Side-chain changes in a minibinder against a molybdopterin synthase sulfur carrier subunit

The target was a bacterial sulfur carrier subunit of molybdopterin synthase, a small protein that supplies sulfur for making the molybdenum cofactor.

Target sequence: MKLEIRLFAGLTCNNEALPCCGKQEFHLDSPEGITVKGLHELLYLGERPLVTVVNGVVEKKDFVIADHDRIGIFPPIAGG

Starting minibinder, 88 residues: NNQLSSRGRKIPVNLEPLIIEFYDLVKKNPGVDASELKRRFHAGMMRLARAAQSDDPDALSADFLESVAREFRAIIAELKALIAKANQ

Predicted starting complex, target first:
Amino acid sequence: MKLEIRLFAGLTCNNEALPCCGKQEFHLDSPEGITVKGLHELLYLGERPLVTVVNGVVEKKDFVIADHDRIGIFPPIAGG
Amino acid sequence: NNQLSSRGRKIPVNLEPLIIEFYDLVKKNPGVDASELKRRFHAGMMRLARAAQSDDPDALSADFLESVAREFRAIIAELKALIAKANQ
Repeated sequence: MKLEIRLFAGLTCNNEALPCCGKQEFHLDSPEGITVKGLHELLYLGERPLVTVVNGVVEKKDFVIADHDRIGIFPPIAGG
Repeated sequence: NNQLSSRGRKIPVNLEPLIIEFYDLVKKNPGVDASELKRRFHAGMMRLARAAQSDDPDALSADFLESVAREFRAIIAELKALIAKANQ
């Protein structure tokens, strides 16, 4: 699946096996049927609390992401 | 009725622009002491994150999301007032 990803407030992709490693805004070729939780794990975002927005809607960890979804991921701690 | 998602689900209040706006205002105004507002915003974000991790299928209810949106709008309004005062 092709996803559009934006990470906020200092979050970056930390998976060195991915071309998006070190980036905050990128397109991602993801496995089919990946969940919000699966996406956090794929990007190595850690076990921190995160708010994930899929196409403008806050979604739960078990929400199944679809092809061409736009994803924003926010840590609860604002910068500064 | 309000907007529906591409999956036919009624779209609850859209929190994304509020979250983006708060982060952006804080980033652009590092000289403004927003410590209390940051703590209140963090508490709201933690409530969202905990609800998103819950096994309760109704944890992200429309009423809950609207209550968070109302608090975020109030926090943003207060932050804008602090910024305006600092620029006098």

The site centered on a nonpolar strand surface formed by the target's Val51, Val53 and Phe74. Around it lay loops carrying Phe8 and Ala9, Pro49 and Leu50, Gly56 through Lys61, and Pro75 through Ala78. The binder approached with two helices and neighboring loops.

All structures, and every verdict on whether binding rose, fell or held steady, came from computation rather than measurement. Each variant was made from the baseline, the best design up to that point, and compared with it.

1. Changing binder isoleucine 19 to methionine was computed to be neutral. In the first helix, Ile19 had rested against the target's Phe74. The more flexible methionine kept that contact and reached Val51 too. Elsewhere, binder Glu16 gained contact with target Gly56, while binder Arg9 lost its salt bridge to target Glu59. The extra nonpolar contact brought no net benefit, and the baseline stood.

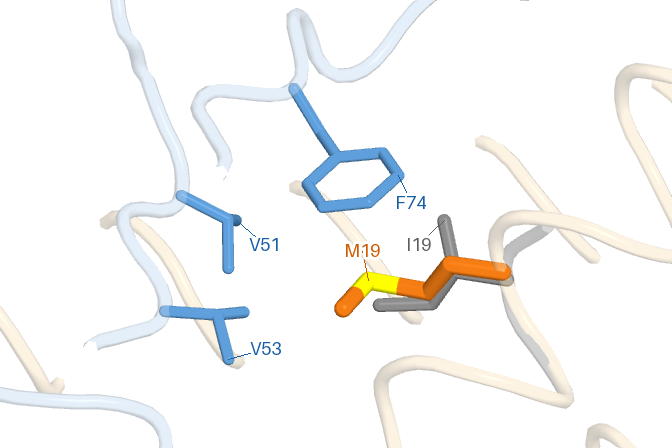
Binder isoleucine 19 to methionine beside target Val51, Val53 and Phe74, with the old side chain gray, the new one orange and target residues blue, as in all close-ups. The close-ups each come from a single predicted structure, whose polar contacts are dashed; only those that persist from model to model count as bonds in the text.

2. A variant combining binder isoleucine 19 to glutamate, methionine 46 to phenylalanine and alanine 52 to serine was computed to be strongly unfavorable and was dropped. No reliable binding arrangement emerged. In the baseline, Ile19 met the target's Phe74, Met46 lay against its Pro49 and Pro76, and Ala52 made a backbone-to-backbone hydrogen bond with its Lys61. A carboxylate beside Phe74 may have been costly to strip of water, but the three effects could not be separated.

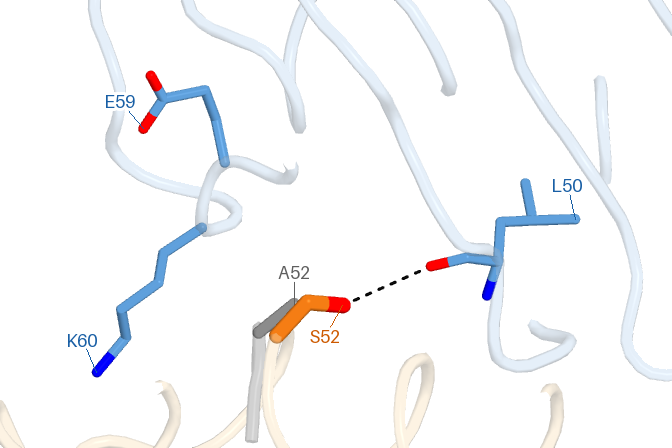
Binder alanine 52 to serine, with target Leu50, Glu59 and Lys60.

3. Binder asparagine 14 to threonine, isoleucine 20 to valine and leucine 48 to glutamate, taken together, were computed to be highly unfavorable and were discarded. The binder could not be placed with confidence. Asn14 had touched the target's Gly56, Ile20 its Phe8 and Phe74, and Leu48 its Val51. Shortening the side chain against the aromatic pair or bringing charge to Val51 could each have weakened the nonpolar interface.

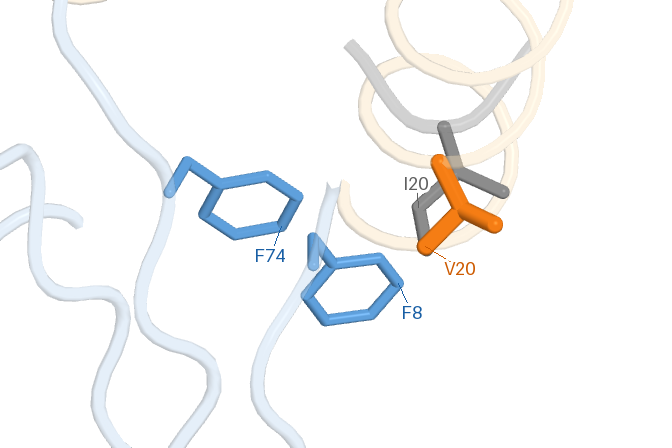
Binder isoleucine 20 to valine, with target Phe8 and Phe74.

4. Binder isoleucine 19 to tryptophan was computed to be strongly unfavorable. The indole spread over the target's Val51, Val53 and Phe74, where isoleucine had met only Phe74. Its neighbors, however, lost their hold: binder Leu15 left target Val58, binder Ile20 left Phe74, and binder Tyr23 lost its hydrogen bond to the backbone of target Pro75. Since methionine had been tolerated, the rigid ring was probably too bulky for the helix to seat properly. Ile19 stayed.

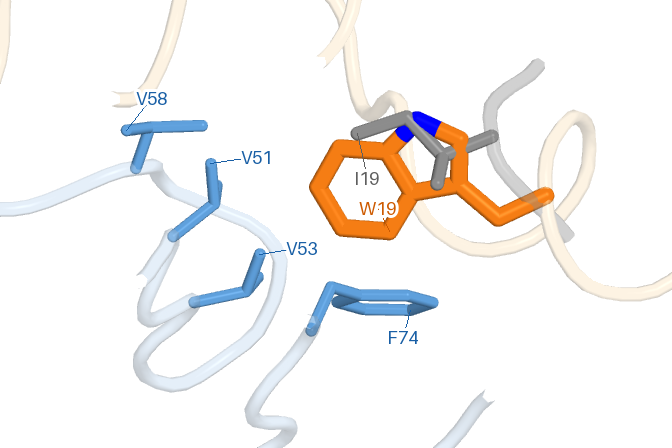
Binder isoleucine 19 to tryptophan, with target Val51, Val53, Val58 and Phe74.

5. The change of binder proline 57 to aspartate was computed to make little difference and was not kept. Either residue at this loop position only grazed the target's Lys60, so the new negative charge found no salt bridge. Binder Pro12 lost contact with target Val57, and binder His42 lost its hydrogen bond to the backbone of target Pro76, apparently at little cost.

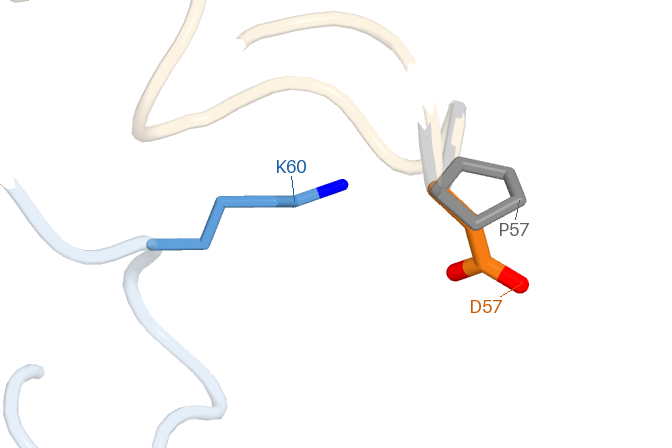
Binder proline 57 to aspartate, with target Lys60.

6. With binder glutamate 16 to leucine, alanine 49 to glycine and aspartate 55 to glutamate, the outcome was computed to be very unfavorable. No trustworthy complex was modelled, and the baseline remained. Glu16 had lain against the target's Val53 and Phe74 while pairing with Arg70, Ala49 had touched target Pro49, and Asp55 had paired with target Lys61. Glycine removed a contacting methyl group and may have loosened the second helix, although no change was isolated.

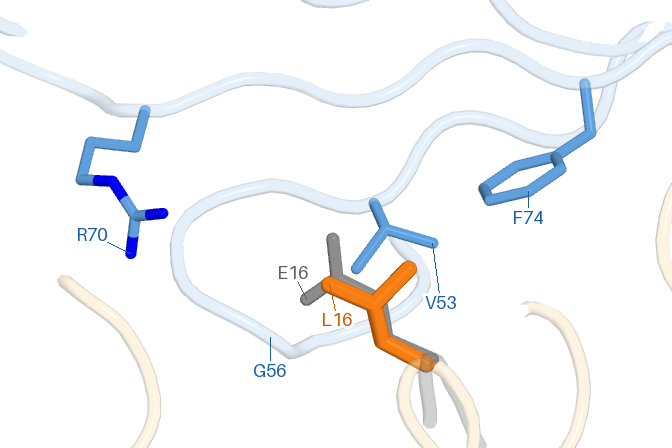
Binder glutamate 16 to leucine, with target Val53, Gly56, Arg70 and Phe74.

7. Binder tyrosine 23 to tryptophan was computed to be neutral. Tyr23, in the first helix, had contacted the target's Ala9 and Phe74 and hydrogen-bonded to the backbone of Pro75. Tryptophan gave up that bond, kept the other contacts and added packing against Pro75 and Ala78. Broader aromatic contact plausibly offset the lost bond, suggesting more room here than at position 19. Tyrosine was retained.

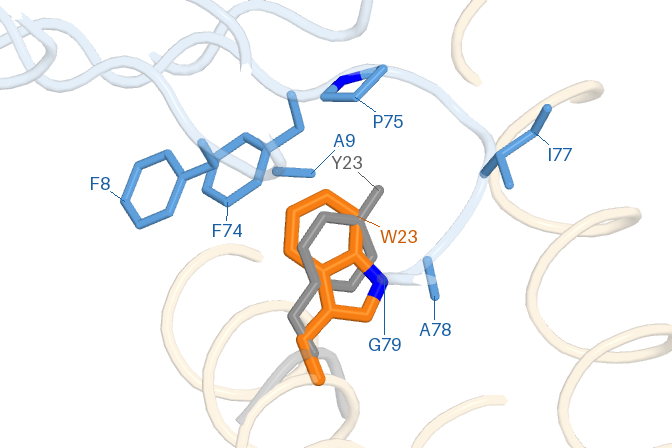
Binder tyrosine 23 to tryptophan, with target residues including Ala9, Phe74, Pro75 and Ala78.

8. Combining binder asparagine 14 to aspartate, histidine 42 to arginine and proline 57 to glutamate was computed to leave binding much as it was. Asp14 only brushed the target's Gly56. Arg42 skimmed its Pro76 and Ile77, without the firmer packing and backbone hydrogen bond of histidine, and Glu57 had no lasting partner. Binder Pro12 also left target Val57. These contacts thus seemed to contribute little, and the baseline was unchanged.

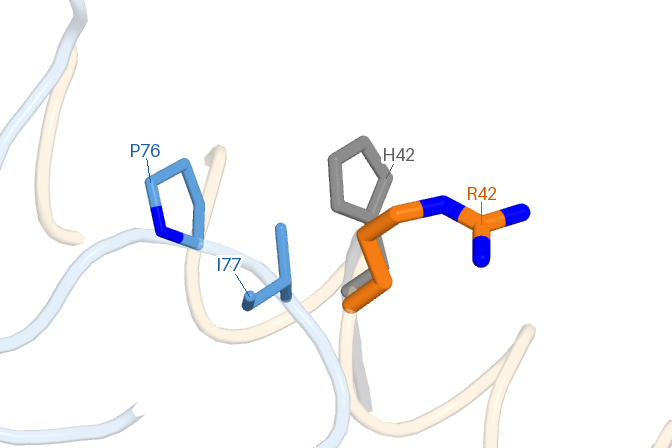
Binder histidine 42 to arginine, with target Pro76 and Ile77.

9. On its own, binder histidine 42 to arginine was computed to be neutral and was not adopted. From the second helix, arginine packed against the target's Pro76 and Ile77 as histidine had, presumably through its hydrocarbon stem, but made no hydrogen bond to the Pro76 backbone. That bond appeared dispensable.

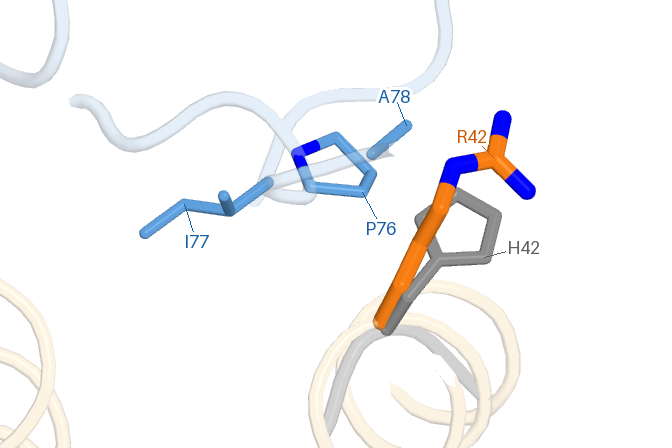
Binder histidine 42 to arginine, with target Pro76, Ile77 and Ala78.

10. Binder glutamate 16 to valine, methionine 45 to valine and alanine 49 to tryptophan were jointly computed to be strongly unfavorable and were set aside. The binder's position on the target became uncertain. Glu16 had met the target's Val53, Phe74 and Arg70, Met45 had spanned its Val51 and Pro76, and Ala49 had touched its Pro49. Short, branched valines suit helices poorly, and tryptophan may have crowded Pro49, but the cause remained unresolved.

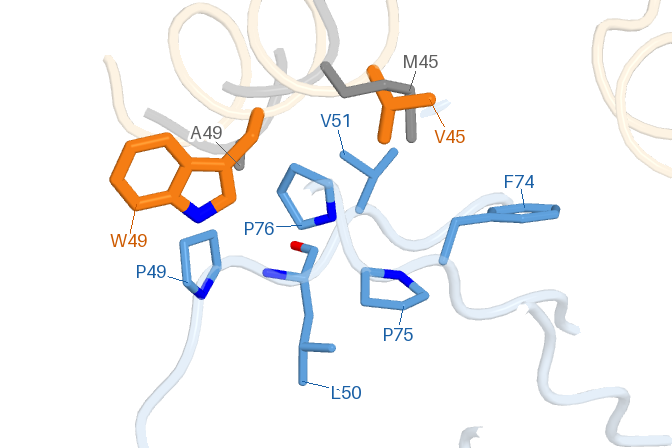
Binder methionine 45 to valine and alanine 49 to tryptophan, with target residues including Pro49, Val51 and Pro76.

11. Binder alanine 49 to histidine was computed to be favorable. Histidine preserved alanine's contact with the target's Pro49 and added a hydrogen bond to the backbone of target Leu50. Binder His42 meanwhile lost its bond to target Pro76. The imidazole probably suited this loop because it could both lie against a proline and satisfy a backbone polar group. This variant became the baseline.

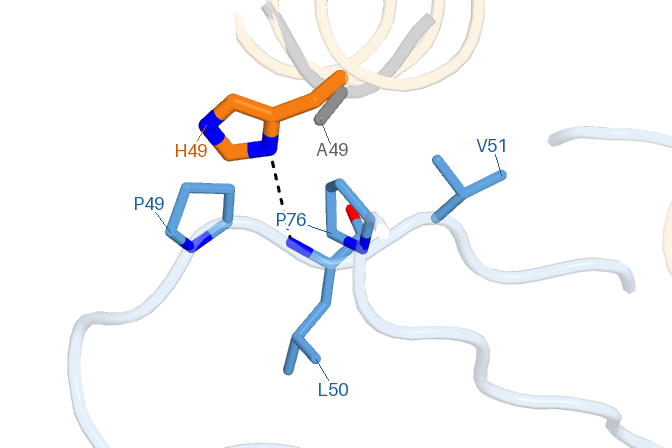
Binder alanine 49 to histidine, with target Pro49, Leu50, Val51 and Pro76.

12. With His49 in place, binder isoleucine 19 to methionine was computed to be neutral. Methionine again added the target's Val51 to the existing Phe74 contact, while binder Gln53 lost a backbone hydrogen bond with target Lys61. The two nonpolar side chains seemed interchangeable in either background, and isoleucine remained.

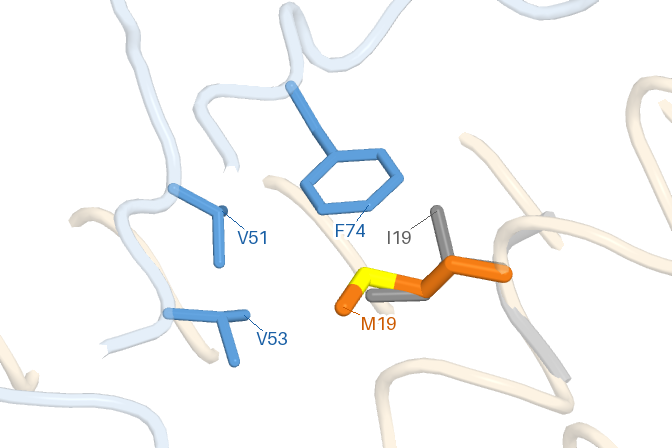
Binder isoleucine 19 to methionine, with target Val51, Val53 and Phe74.

13. Binder proline 57 to aspartate, made on the His49 baseline, was computed to have no appreciable effect and was not carried forward. Both residues sat at the fringe of the target's Lys60. An opposite charge nearby evidently offered little without a close pairing.

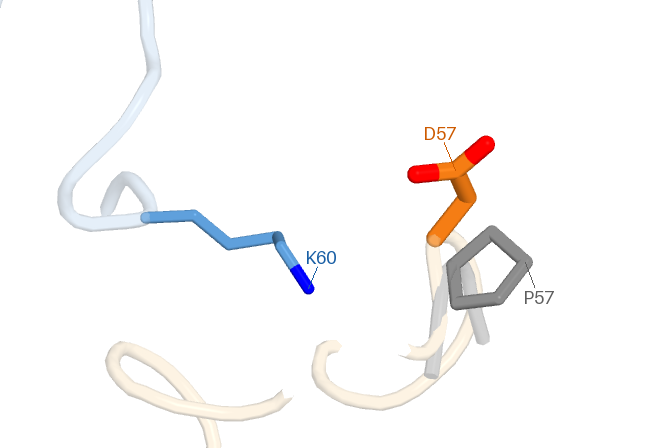
Binder proline 57 to aspartate, with target Lys60.

14. The single change of binder leucine 48 to arginine was computed to be severely unfavorable, and no dependable complex was obtained. Leu48 had packed from the second helix onto the target's Val51, which offers a charged group no partner. Together with the glutamate-containing third variant, this suggested that the position tolerated neither charge, though only arginine was tested alone. Leucine was kept.

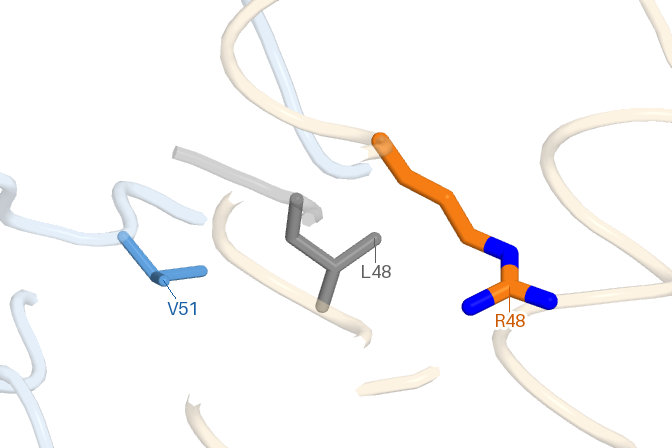
Binder leucine 48 to arginine, with target Val51.

15. A variant with binder proline 12 to valine, histidine 42 to lysine and proline 57 to aspartate was computed to be neutral, leaving the baseline in place. Neither proline nor valine at position 12 held a persistent target contact. Lys42 took over histidine's packing on the target's Pro76 and Ile77, and Asp57 stayed marginal to target Lys60. The result fitted the earlier tolerance at positions 42 and 57.

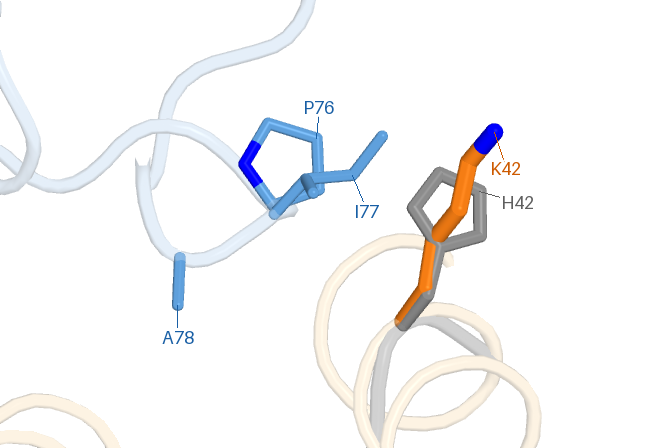
Binder histidine 42 to lysine, with target Pro76, Ile77 and Ala78.

16. Changing binder leucine 60 to arginine was computed to be strongly unfavorable. This loop leucine had nestled against the target's Val58, Glu59 and Lys60. Arginine lost that packing and brought a positive charge near Lys60. Binder Gln53 and Ser54 lost their backbone hydrogen bonds with target Lys61 and Lys60, Gln53 also lost its packing, and binder Asp55 approached the like-charged target Asp62. Repulsion and lost packing probably displaced the loop. The change was rejected.

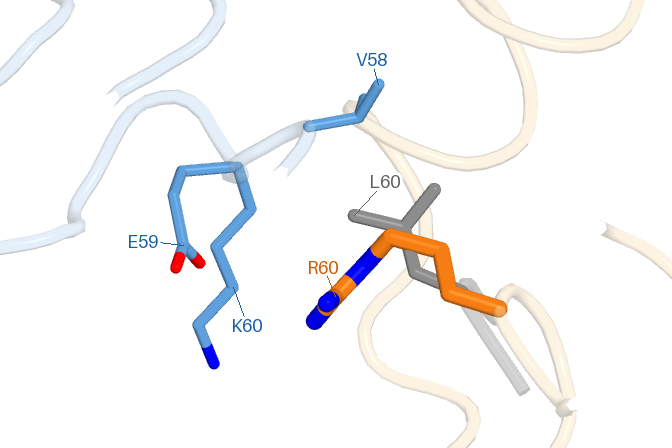
Binder leucine 60 to arginine, with target Val58, Glu59 and Lys60.

17. Together, binder arginine 7 to isoleucine, methionine 45 to tryptophan and aspartate 55 to glutamate were computed to be unfavorable and were not kept. Ile7 lost arginine's contacts with the target's Phe63, Val64 backbone and Asp69, and Glu55 only brushed target Lys60. Trp45 extended beyond target Val51 and Pro76 to Pro49, Leu50 and Pro75. Binder Phe22 and His49 gained packing, but binder His42 and Met46 both left target Pro76, and Met46 left Pro49. The indole may have displaced its neighbors, though it was not tested alone.

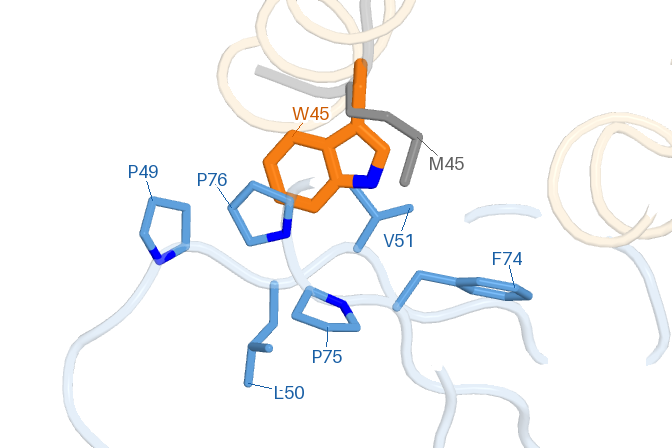
Binder methionine 45 to tryptophan, with target residues including Pro49, Val51, Pro75 and Pro76.

18. Binder methionine 45 to asparagine, histidine 49 to valine and glutamine 53 to tryptophan were computed to be neutral as a set. Asn45 kept contact with the target's Val51 and Pro76 and hydrogen-bonded to the Pro76 backbone. Val49 traded histidine's hydrogen bond for packing across target Pro49, Leu50 and Val51. Trp53 lay against target Lys37 and Lys61 but lost the backbone bond to the latter. Binder Ala51 and Asp55 gained polar links to target Lys60 and Lys61, while binder Arg7 left target Phe63 and Asp69. Gains and losses apparently balanced, and the baseline stood.

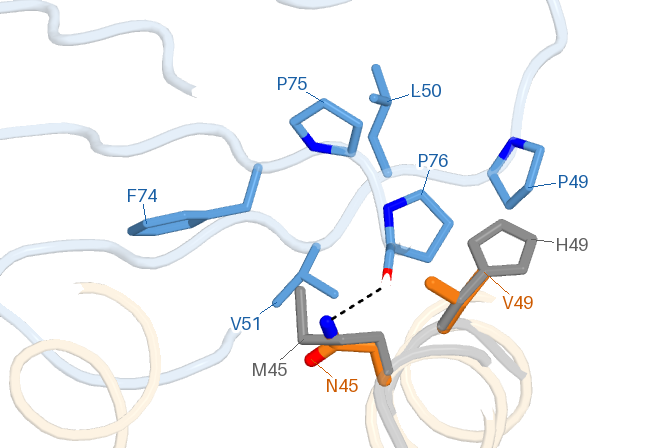
Binder methionine 45 to asparagine and histidine 49 to valine, with target residues including Pro49, Leu50, Val51 and Pro76.

19. The combination of binder arginine 7 to asparagine, glutamate 16 to methionine and aspartate 55 to glutamine was computed to be favorable and became the baseline. Asn7 gave up arginine's hold on the target's Phe63, Val64 and Asp69. Gln55 remained peripheral to target Lys60, and binder Gln53 lost its backbone bond with target Lys61. Met16 surrendered the salt bridge to target Arg70, kept Val53 and Phe74, and reached Phe8 and Gly72. Its flexible nonpolar chain was a plausible source of the gain, but was not isolated. Nonpolar character alone was no guarantee, since leucine and valine here had belonged to unfavorable combinations.

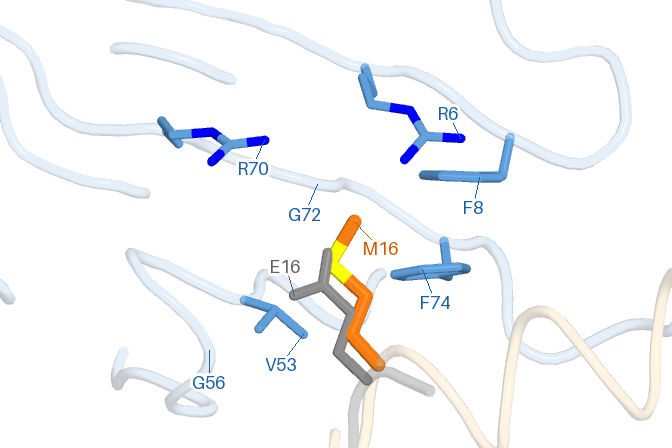
Binder glutamate 16 to methionine, with target residues including Phe8, Val53, Arg70, Gly72 and Phe74.

The best design overall carried Asn7, Met16, His49 and Gln55. It was computed to be far more favorable than the starting binder, with a confidently modelled interface.

Final sequence: NNQLSSNGRKIPVNLMPLIIEFYDLVKKNPGVDASELKRRFHAGMMRLHRAAQSQDPDALSADFLESVAREFRAIIAELKALIAKANQ

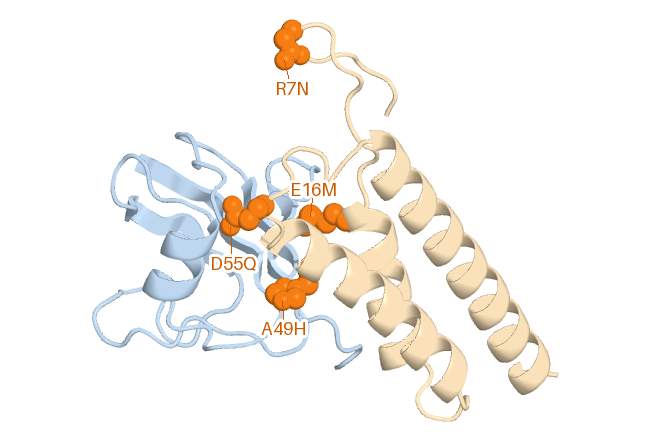
The whole final complex, with the target pale blue, the binder pale orange and side chains that differ from the start shown as orange spheres.

For this target, the predictions favored a closely fitted nonpolar center. Binder Met16, Ile19 and Ile20 covered the target's Phe74 and its surroundings, with methionine also acceptable at 19. Position 23 accepted either tyrosine or tryptophan beside target Ala9 and Pro75. Binder Met45 and Met46 lay on target Pro76, and leucine was preferred to arginine both at 48, against target Val51, and at 60, against target Val58 through Lys60.

At the rim, the predictions favored histidine over alanine at binder position 49, where it bonded to the target's Leu50 backbone. The binder backbone at 52, 54 and 56 held target Lys60 and Lys61. Positions 42 and 57 were permissive, and the starting salt bridges were absent from the best design. The things to avoid were charge against target Val51, positive charge at binder position 60, and tryptophan at 19 and possibly 45, where added contact came with lost packing by neighboring residues.